The target is the bacterial PhnB protein.

Target sequence: MSNDSTESAAGTGGTGGTDSTRTGIAPWLAVSDGQAAVDFYRAAFGAVELYRLDGEDGRPVVAQLAVDGAAFWIQDDPENSPTASMPHGSGGPVRMILTVADPDRLFGQAVAAGATTIAEVHEDHGWRVGRVADPSGHHWEISRQTGSDA

Starting binder sequence: GLTREERRRLLERAYRSFRRRTTDPEARREFKDIVIAFFPLIVEGRATQRGLRRILRMAGLNIPLR

Predicted starting complex, target first:
């Protein structure tokens, strides 16, 4: 059995020998347009595409993406995305927390890529944090813990 | 057996074949759900050849698998 390079993704089981399962949790996001979402997460967060399943015309039905090795899934499911299924501006029942080294820079990248500002980047009880809505309506807090004297 | 990439390509082929053969929206939605549930199993190395064969047959494909 060869070791795949997908160890950065949530839980990986090998195809031979004893299964070595590591507990993990990974989001599965319903998005408004699978290809547009891939493009957004690449531009906004520097996401890399690990795997995708294409439907007709080369458009993704499902993709697994990773931001700095932290994996998540997206499904082309416009009817269940927050922009279609939730009250205006709510972002759905789950808020994504993206902890990064430079939240100001990543926040700016996300807005430039098409995210909507929900809360500008600011200091909050030892955190530097901002929040955006992505084009499918999922909310992302972009944050870092700080050791601020302020 | 089959590599992860070979399984992925067969799953895509099944999805397209089912849609070509079946225009009923409910049937299409149900098959899409089956395909979507199976894809992570391929990615994680947990997909069985029996499961893939069943999906291929649902899509009207009689492909011999190693």
């Amino acid at each position: 059995m060869s070791n795949d390079s997908t160890e950065s993704a949530a839980g990986t089981g090998g195809t031979g020998g004893t299964d070595s399962t590591r507990t993990g949790i990974a989001p599965w996001l319903a998005v408004s347009d699978g290809q547009a979402a891939v493009d957004f997460y690449r531009a906004a967060f520097g996401a890399v595409e690990l795997y995708r399943l294409d439907g007709e015309d080369g458009r993704p039905v499902v993709a697994q993406l990773a931001v700095d090795g932290a994996a998540f899934w997206i499904q082309d499911d416009p009817e269940n995305s927050p922009t279609a299924s939730m009250p205006h501006g709510s972002g759905g029942p789950v808020r994504m927390i993206l902890t990064v080294a430079d939240p100001d820079r990543l926040f700016g990248q996300a807005v430039a890529a098409g995210a909507t500002t929900i809360a500008e980047v600011h200091e909050d009880h030892g955190w530097r944090v901002g929040r955006v809505a992505d084009p499918s309506g999922h909310h992302w807090e972009i944050s870092r813990q700080t050791g601020s004297d302020a | 057996g089959l590599t992860r990439e070979e399984r992925r390509r067969l799953l895509e082929r099944a999805y397209r074949s089912f849609r070509r053969r079946t225009t009923d929206p409910e049937a299409r939605r149900e098959f899409k759900d089956i395909v979507i549930a199976f894809f992570p199993l391929i990615v994680e190395g947990r997909a069985t050849q029996r499961g893939l064969r069943r999906i291929l047959r649902m899509a009207g494909l009689n492909i011999p698998l190693r």

Every structure and binding outcome described here is computed rather than measured.

## F39->Y

Adding F39->Y to the binder should make binding much weaker. In the baseline, the starting design, F39 on the second helix rests against target Y51, R52, L53, V62 and W73. The mutant cannot be placed reliably, which suggests that this largely hydrophobic site accommodates the added hydroxyl poorly.

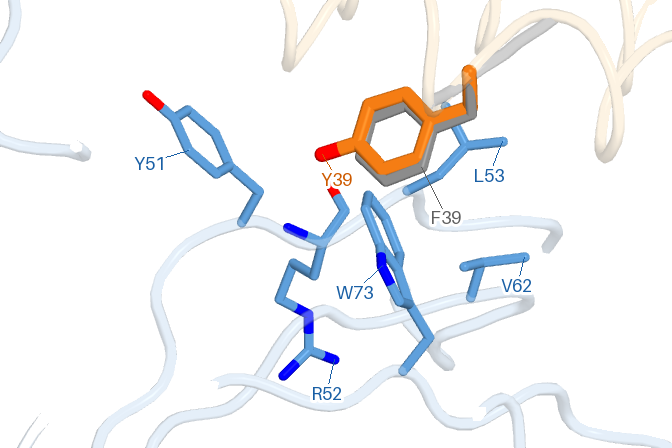
F39->Y overlaid on the baseline pose near target Y51, L53 and W73, with the old side chain gray, the new one orange and target residues blue. Each close-up shows one of several predicted models, with close polar atoms joined by dashes; some don't hold up in repeat predictions, and the text doesn't count them.

## R16->Q

The mutant carrying R16->Q is predicted to be a looser binder than the baseline. R16, on the first helix, lies against target G55 and E56, whereas glutamine touches only E56. Hydrogen bonds appear elsewhere, but apparently do not offset the loss of reach and positive charge beside an acidic residue.

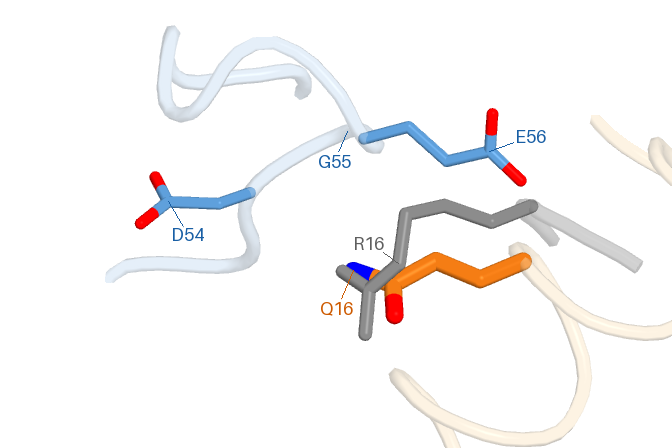
R16->Q beside target D54, G55 and E56.

## F39->S

Relative to the baseline, F39->S makes the predicted interaction stronger. Serine gives up contact with target R52, L53 and V62, but still touches Y51 and W73 and forms a hydrogen bond to Y51. Binder R8 replaces R4 against Y51 and bonds to the target's R52 backbone, while binder V35 reaches L53. A small polar residue may let the helices settle more favorably, and this mutant becomes the baseline.

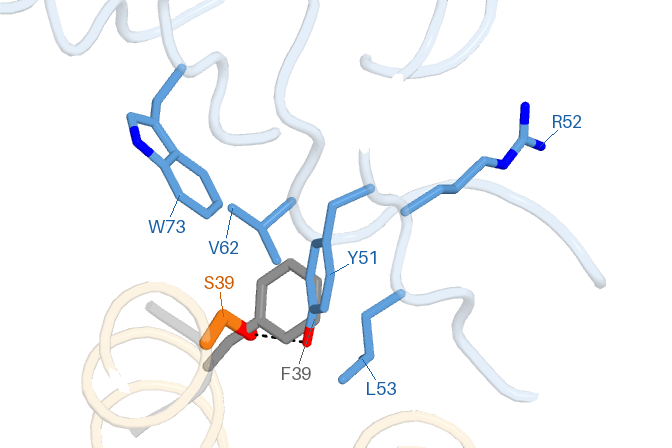
F39->S among target Y51, R52, L53, V62 and W73.

## E12->S/Y15->F/V35->I

Introducing E12->S/Y15->F/V35->I should weaken binding greatly. All three original residues touch target L53; E12 also hydrogen-bonds to the backbone of target D54, and Y15 covers G55 and V61. No dependable pose emerges, and the loss cannot be assigned to any one swap.

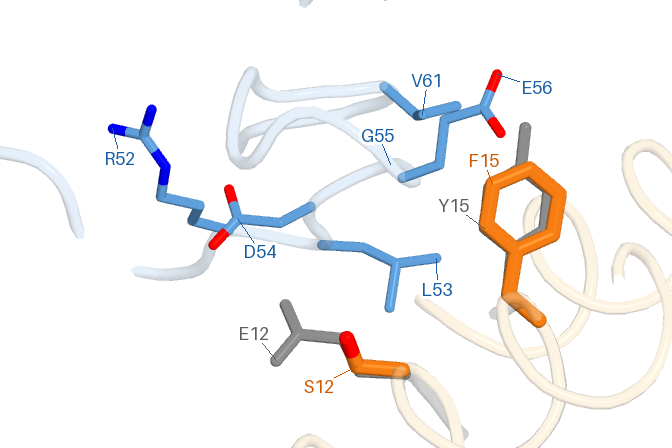
E12->S and Y15->F near target L53, D54, G55 and V61.

## R16->K

With R16->K, the binder is expected to hold the target about as tightly as the baseline. Lysine preserves the contacts with target G55 and E56. Set beside the glutamine result, this suggests that a long, positive side chain is what suits the site. The baseline retains arginine.

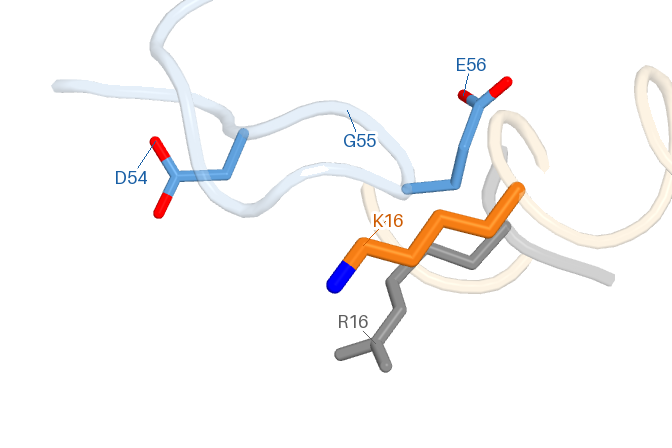
R16->K next to target G55 and E56.

## S39->L

S39->L makes the modelled interaction far weaker. Leucine cannot form serine's hydrogen bond to target Y51, and the mutant has no well-defined binding position. Since phenylalanine was accommodated, bulk alone is an incomplete explanation; branched leucine may fit poorly against target Y51 and W73.

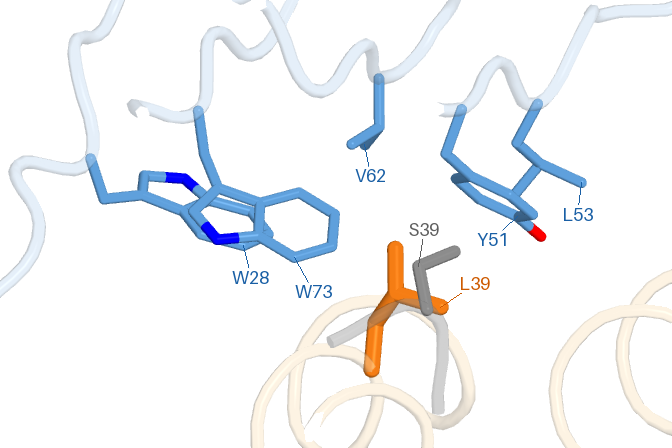
S39->L near target Y51, L53 and W73.

## E12->G

Adding E12->G should loosen binding. Glutamate lies along target L53 and D54 and bonds to the D54 backbone, while glycine only grazes these residues. Binder R16 gains a bond to that backbone, but this apparently cannot replace the missing side chain. Glycine may also destabilize the first helix.

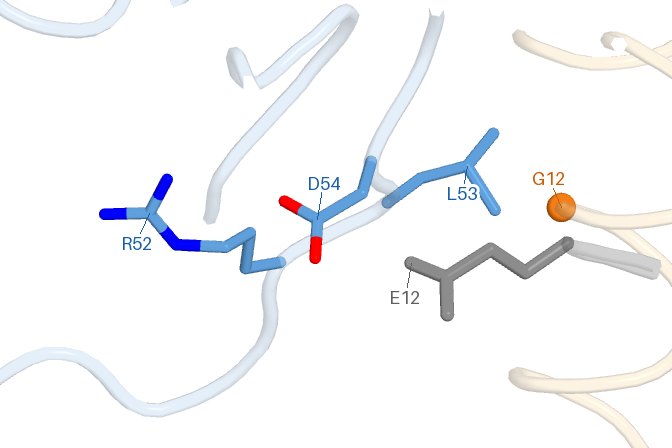
E12->G beside target L53 and D54.

## R20->I

The R20->I mutant is predicted to be a much looser binder than the baseline. Neither residue at this first-helix position makes lasting contact with the target, and the only gain is binder I36 touching target V62. The contacts do not explain the result.

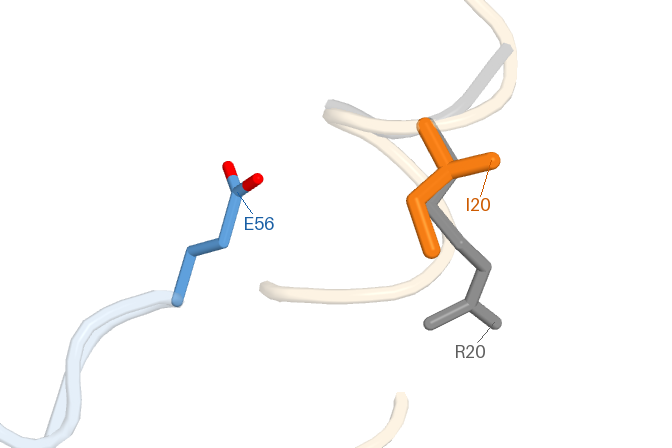
R20->I with target E56.

## R8->Q/R16->E/I36->Q

Against the baseline, R8->Q/R16->E/I36->Q sharply weakens the predicted interaction, leaving no reliable pose. The swaps remove the arginine that meets target Y51 and R52, put a negative charge beside target E56, and make polar the residue that touches target W28, V61 and Q75. Each is a plausible liability, but their effects cannot be separated.

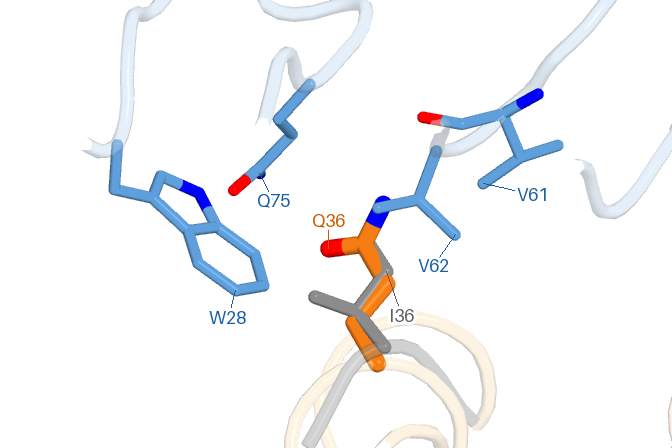
I36->Q overlaid on the baseline pose near target W28, V61, V62 and Q75.

## V43->M

Adding V43->M should make binding tighter. Valine, on the second helix, touches target Y51 and W73; the longer, flexible methionine keeps both and extends to L50. Binder I36 also gains target V62, and binder R16 bonds to the target's D54 backbone. Fuller coverage of the hydrophobic patch probably accounts for the gain, and the mutant becomes the baseline.

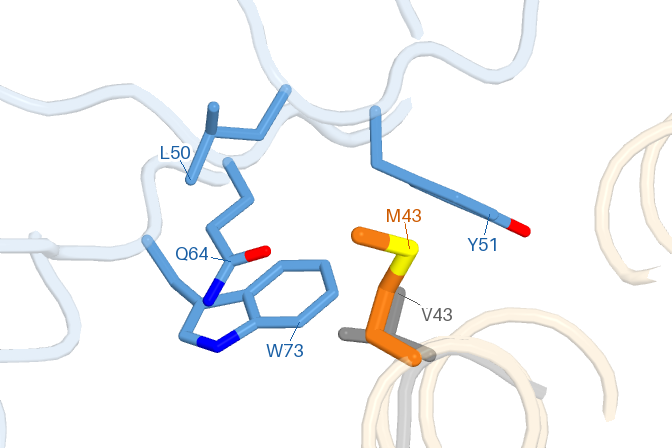
V43->M against target L50, Y51 and W73.

## P40->E

With P40->E, the binder is expected to hold the target more loosely. Glutamate touches target W28 and W73 as proline does, but binder R8 loses its bond to the target's R52 backbone. A compact nonpolar ring probably suits the two tryptophans better than a charged side chain.

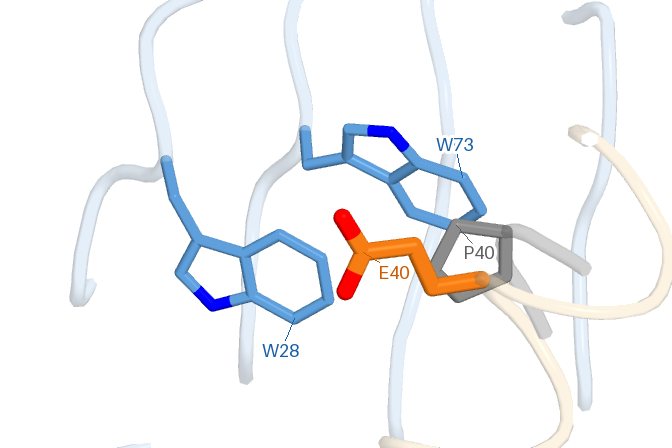
P40->E beside target W28 and W73.

## E12->Q

E12->Q makes the predicted interaction neither appreciably stronger nor weaker. Glutamine keeps the contacts with target L53 and D54, including the backbone hydrogen bond, and removes a negative charge near D54. However, the pose shifts: binder Y15 trades L53 for D54, and binder R8 and R16 lose bonds to the target's R52 and D54 backbone, respectively. These effects may cancel, and the baseline keeps E12.

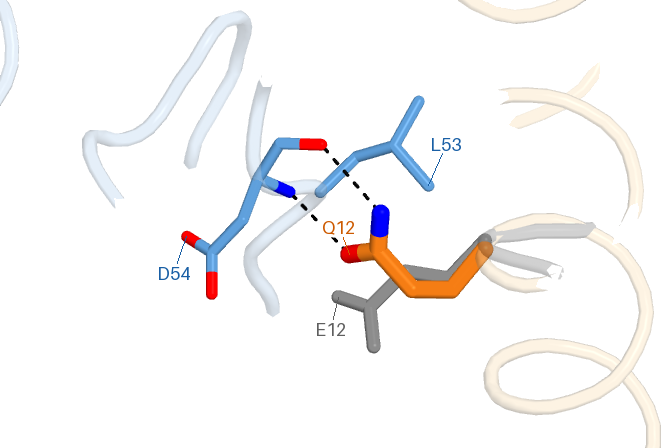
E12->Q near target L53 and D54, with the old binder overlaid on the new pose.

## R16->P

Introducing R16->P should make binding much weaker. In the current baseline, R16 bonds to the backbone of target D54 and G55 and touches E56. Proline cannot donate these bonds and probably distorts the first helix, consistent with the absence of a reliable pose.

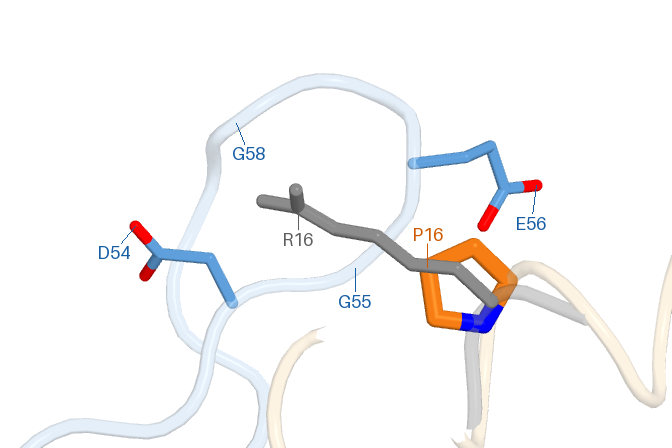
R16->P overlaid on the baseline pose near target D54, G55 and E56.

## E44->S

The E44->S mutant is a looser predicted binder than the baseline. Neither side chain consistently touches the target, so the contacts offer no explanation. Serine's lower helix propensity could affect the second helix, although this is conjecture.

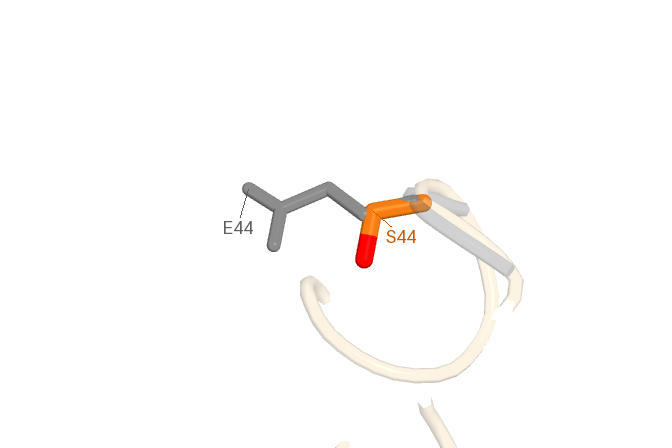
E44->S, with no target residue close enough to be drawn.

## E12->D

Relative to the baseline, E12->D makes the modelled interaction far weaker. Aspartate, one methylene shorter, scarcely reaches target L53 and D54. Binder Y15 also loses L53, and binder R16 loses its bond to D54 and its packing against G55. Aspartate may fare worse than glycine did because it forfeits the contacts while keeping a negative charge near target D54.

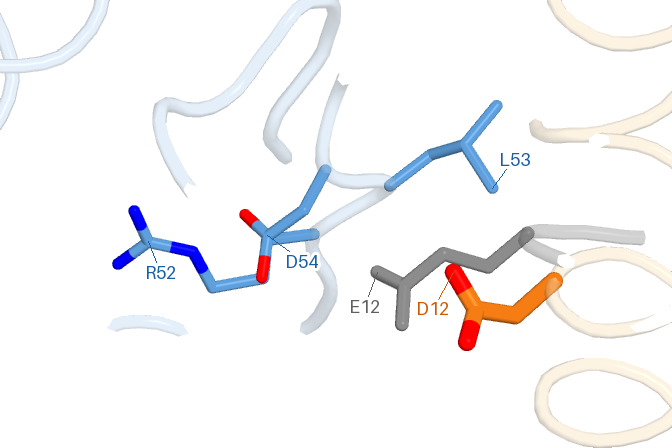
E12->D beside target R52, L53 and D54.

## R8->Q/P40->F/M43->W

Adding R8->Q/P40->F/M43->W should weaken binding severely. R8 normally engages target Y51 and R52, while P40 and M43 together cover target W28, L50, Y51 and W73. The mutant finds no convincing placement. Two large rings may crowd this aromatic surface, but the loss of R8 could also be responsible.

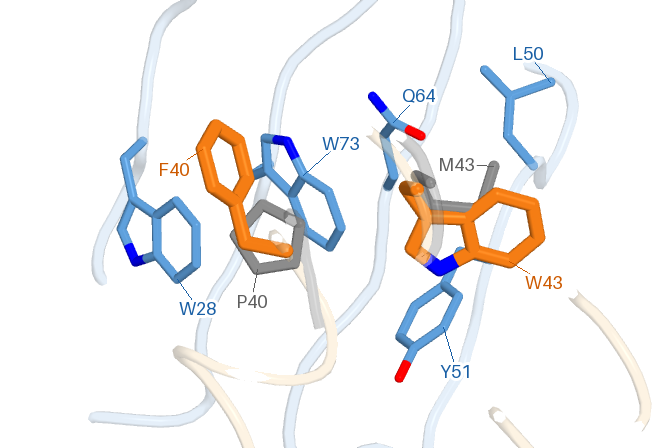
P40->F and M43->W overlaid on the baseline pose near target W28, L50, Y51 and W73.

## E12->Y

With E12->Y, the binder is predicted to hold the target much more loosely, and its position becomes uncertain. Tyrosine's rigid ring probably cannot reproduce the way glutamate or glutamine lies along target L53 and bonds to the D54 backbone.

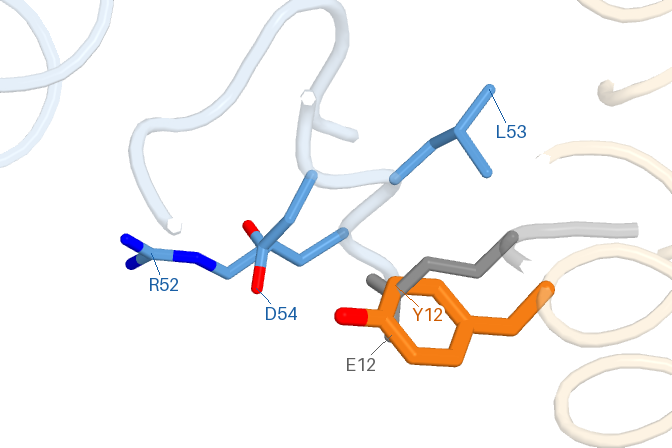
E12->Y near target R52, L53 and D54.

## E12->Q/R19->L/E44->S

E12->Q/R19->L/E44->S makes the predicted interaction stronger, and the mutant becomes the baseline. Q12 keeps the backbone bond to target D54 without the charge repulsion, and S44 remains clear of the target. L19 still touches target E56, but the salt bridge to it now comes from binder R28 instead of R19. Binder Y15 gains D54, while binder R16 loses its hold on D54 and G55.

Alone, E12->Q is roughly neutral and E44->S unfavorable in the predictions. R19->L is untested by itself, so the gain may reflect either that swap or the combination.

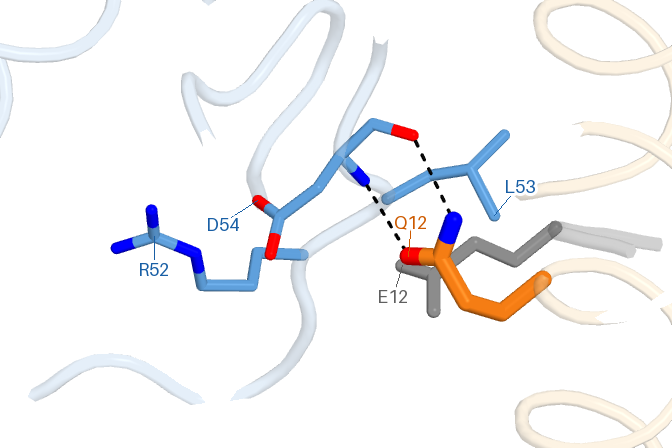
E12->Q, from the combined mutant, beside target R52, L53 and D54.

## What the target favors

The best design carries E12->Q/R19->L/F39->S/V43->M/E44->S. It has a confidently modelled interface and is predicted to bind far more tightly than the starting design.

Final binder sequence: GLTREERRRLLQRAYRSFLRRTTDPEARREFKDIVIAFSPLIMSGRATQRGLRRILRMAGLNIPLR

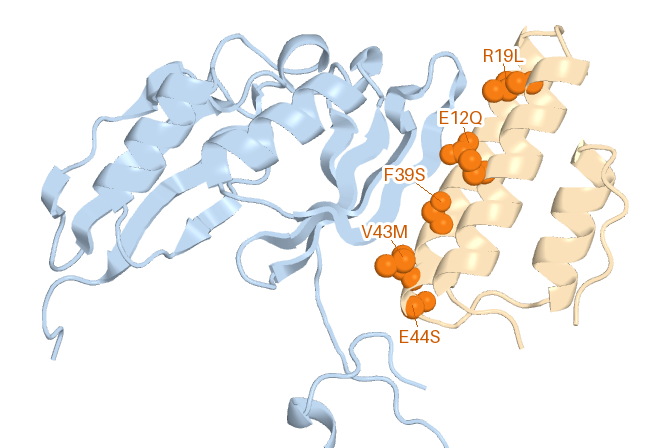
The final complex, with the target pale blue, the binder pale orange and the side chains that differ from the start shown as orange spheres.

On the binder's second helix, the predictions favor nonpolar side chains around one small polar residue. I36 and P40 meet target W28, M43 spans target L50, Y51 and W73, and S39 hydrogen-bonds to Y51. Tyrosine or leucine at 39 and glutamate at 40 are disfavored. Binder K32 and V35 extend the interface to target V61 and L53, and R28 pairs with target E56.

On the first helix, R8, L11, Q12, Y15 and L19 follow the target from Y51 to E56. At position 12, the predictions favor glutamine or glutamate, long enough to reach the D54 backbone, over glycine, aspartate or tyrosine. Position 16 does best with arginine or lysine, although its contacts fade in the final design, and proline there is best avoided. The predictions also favor keeping R20, a reminder that a residue without steady target contact is not necessarily free to change.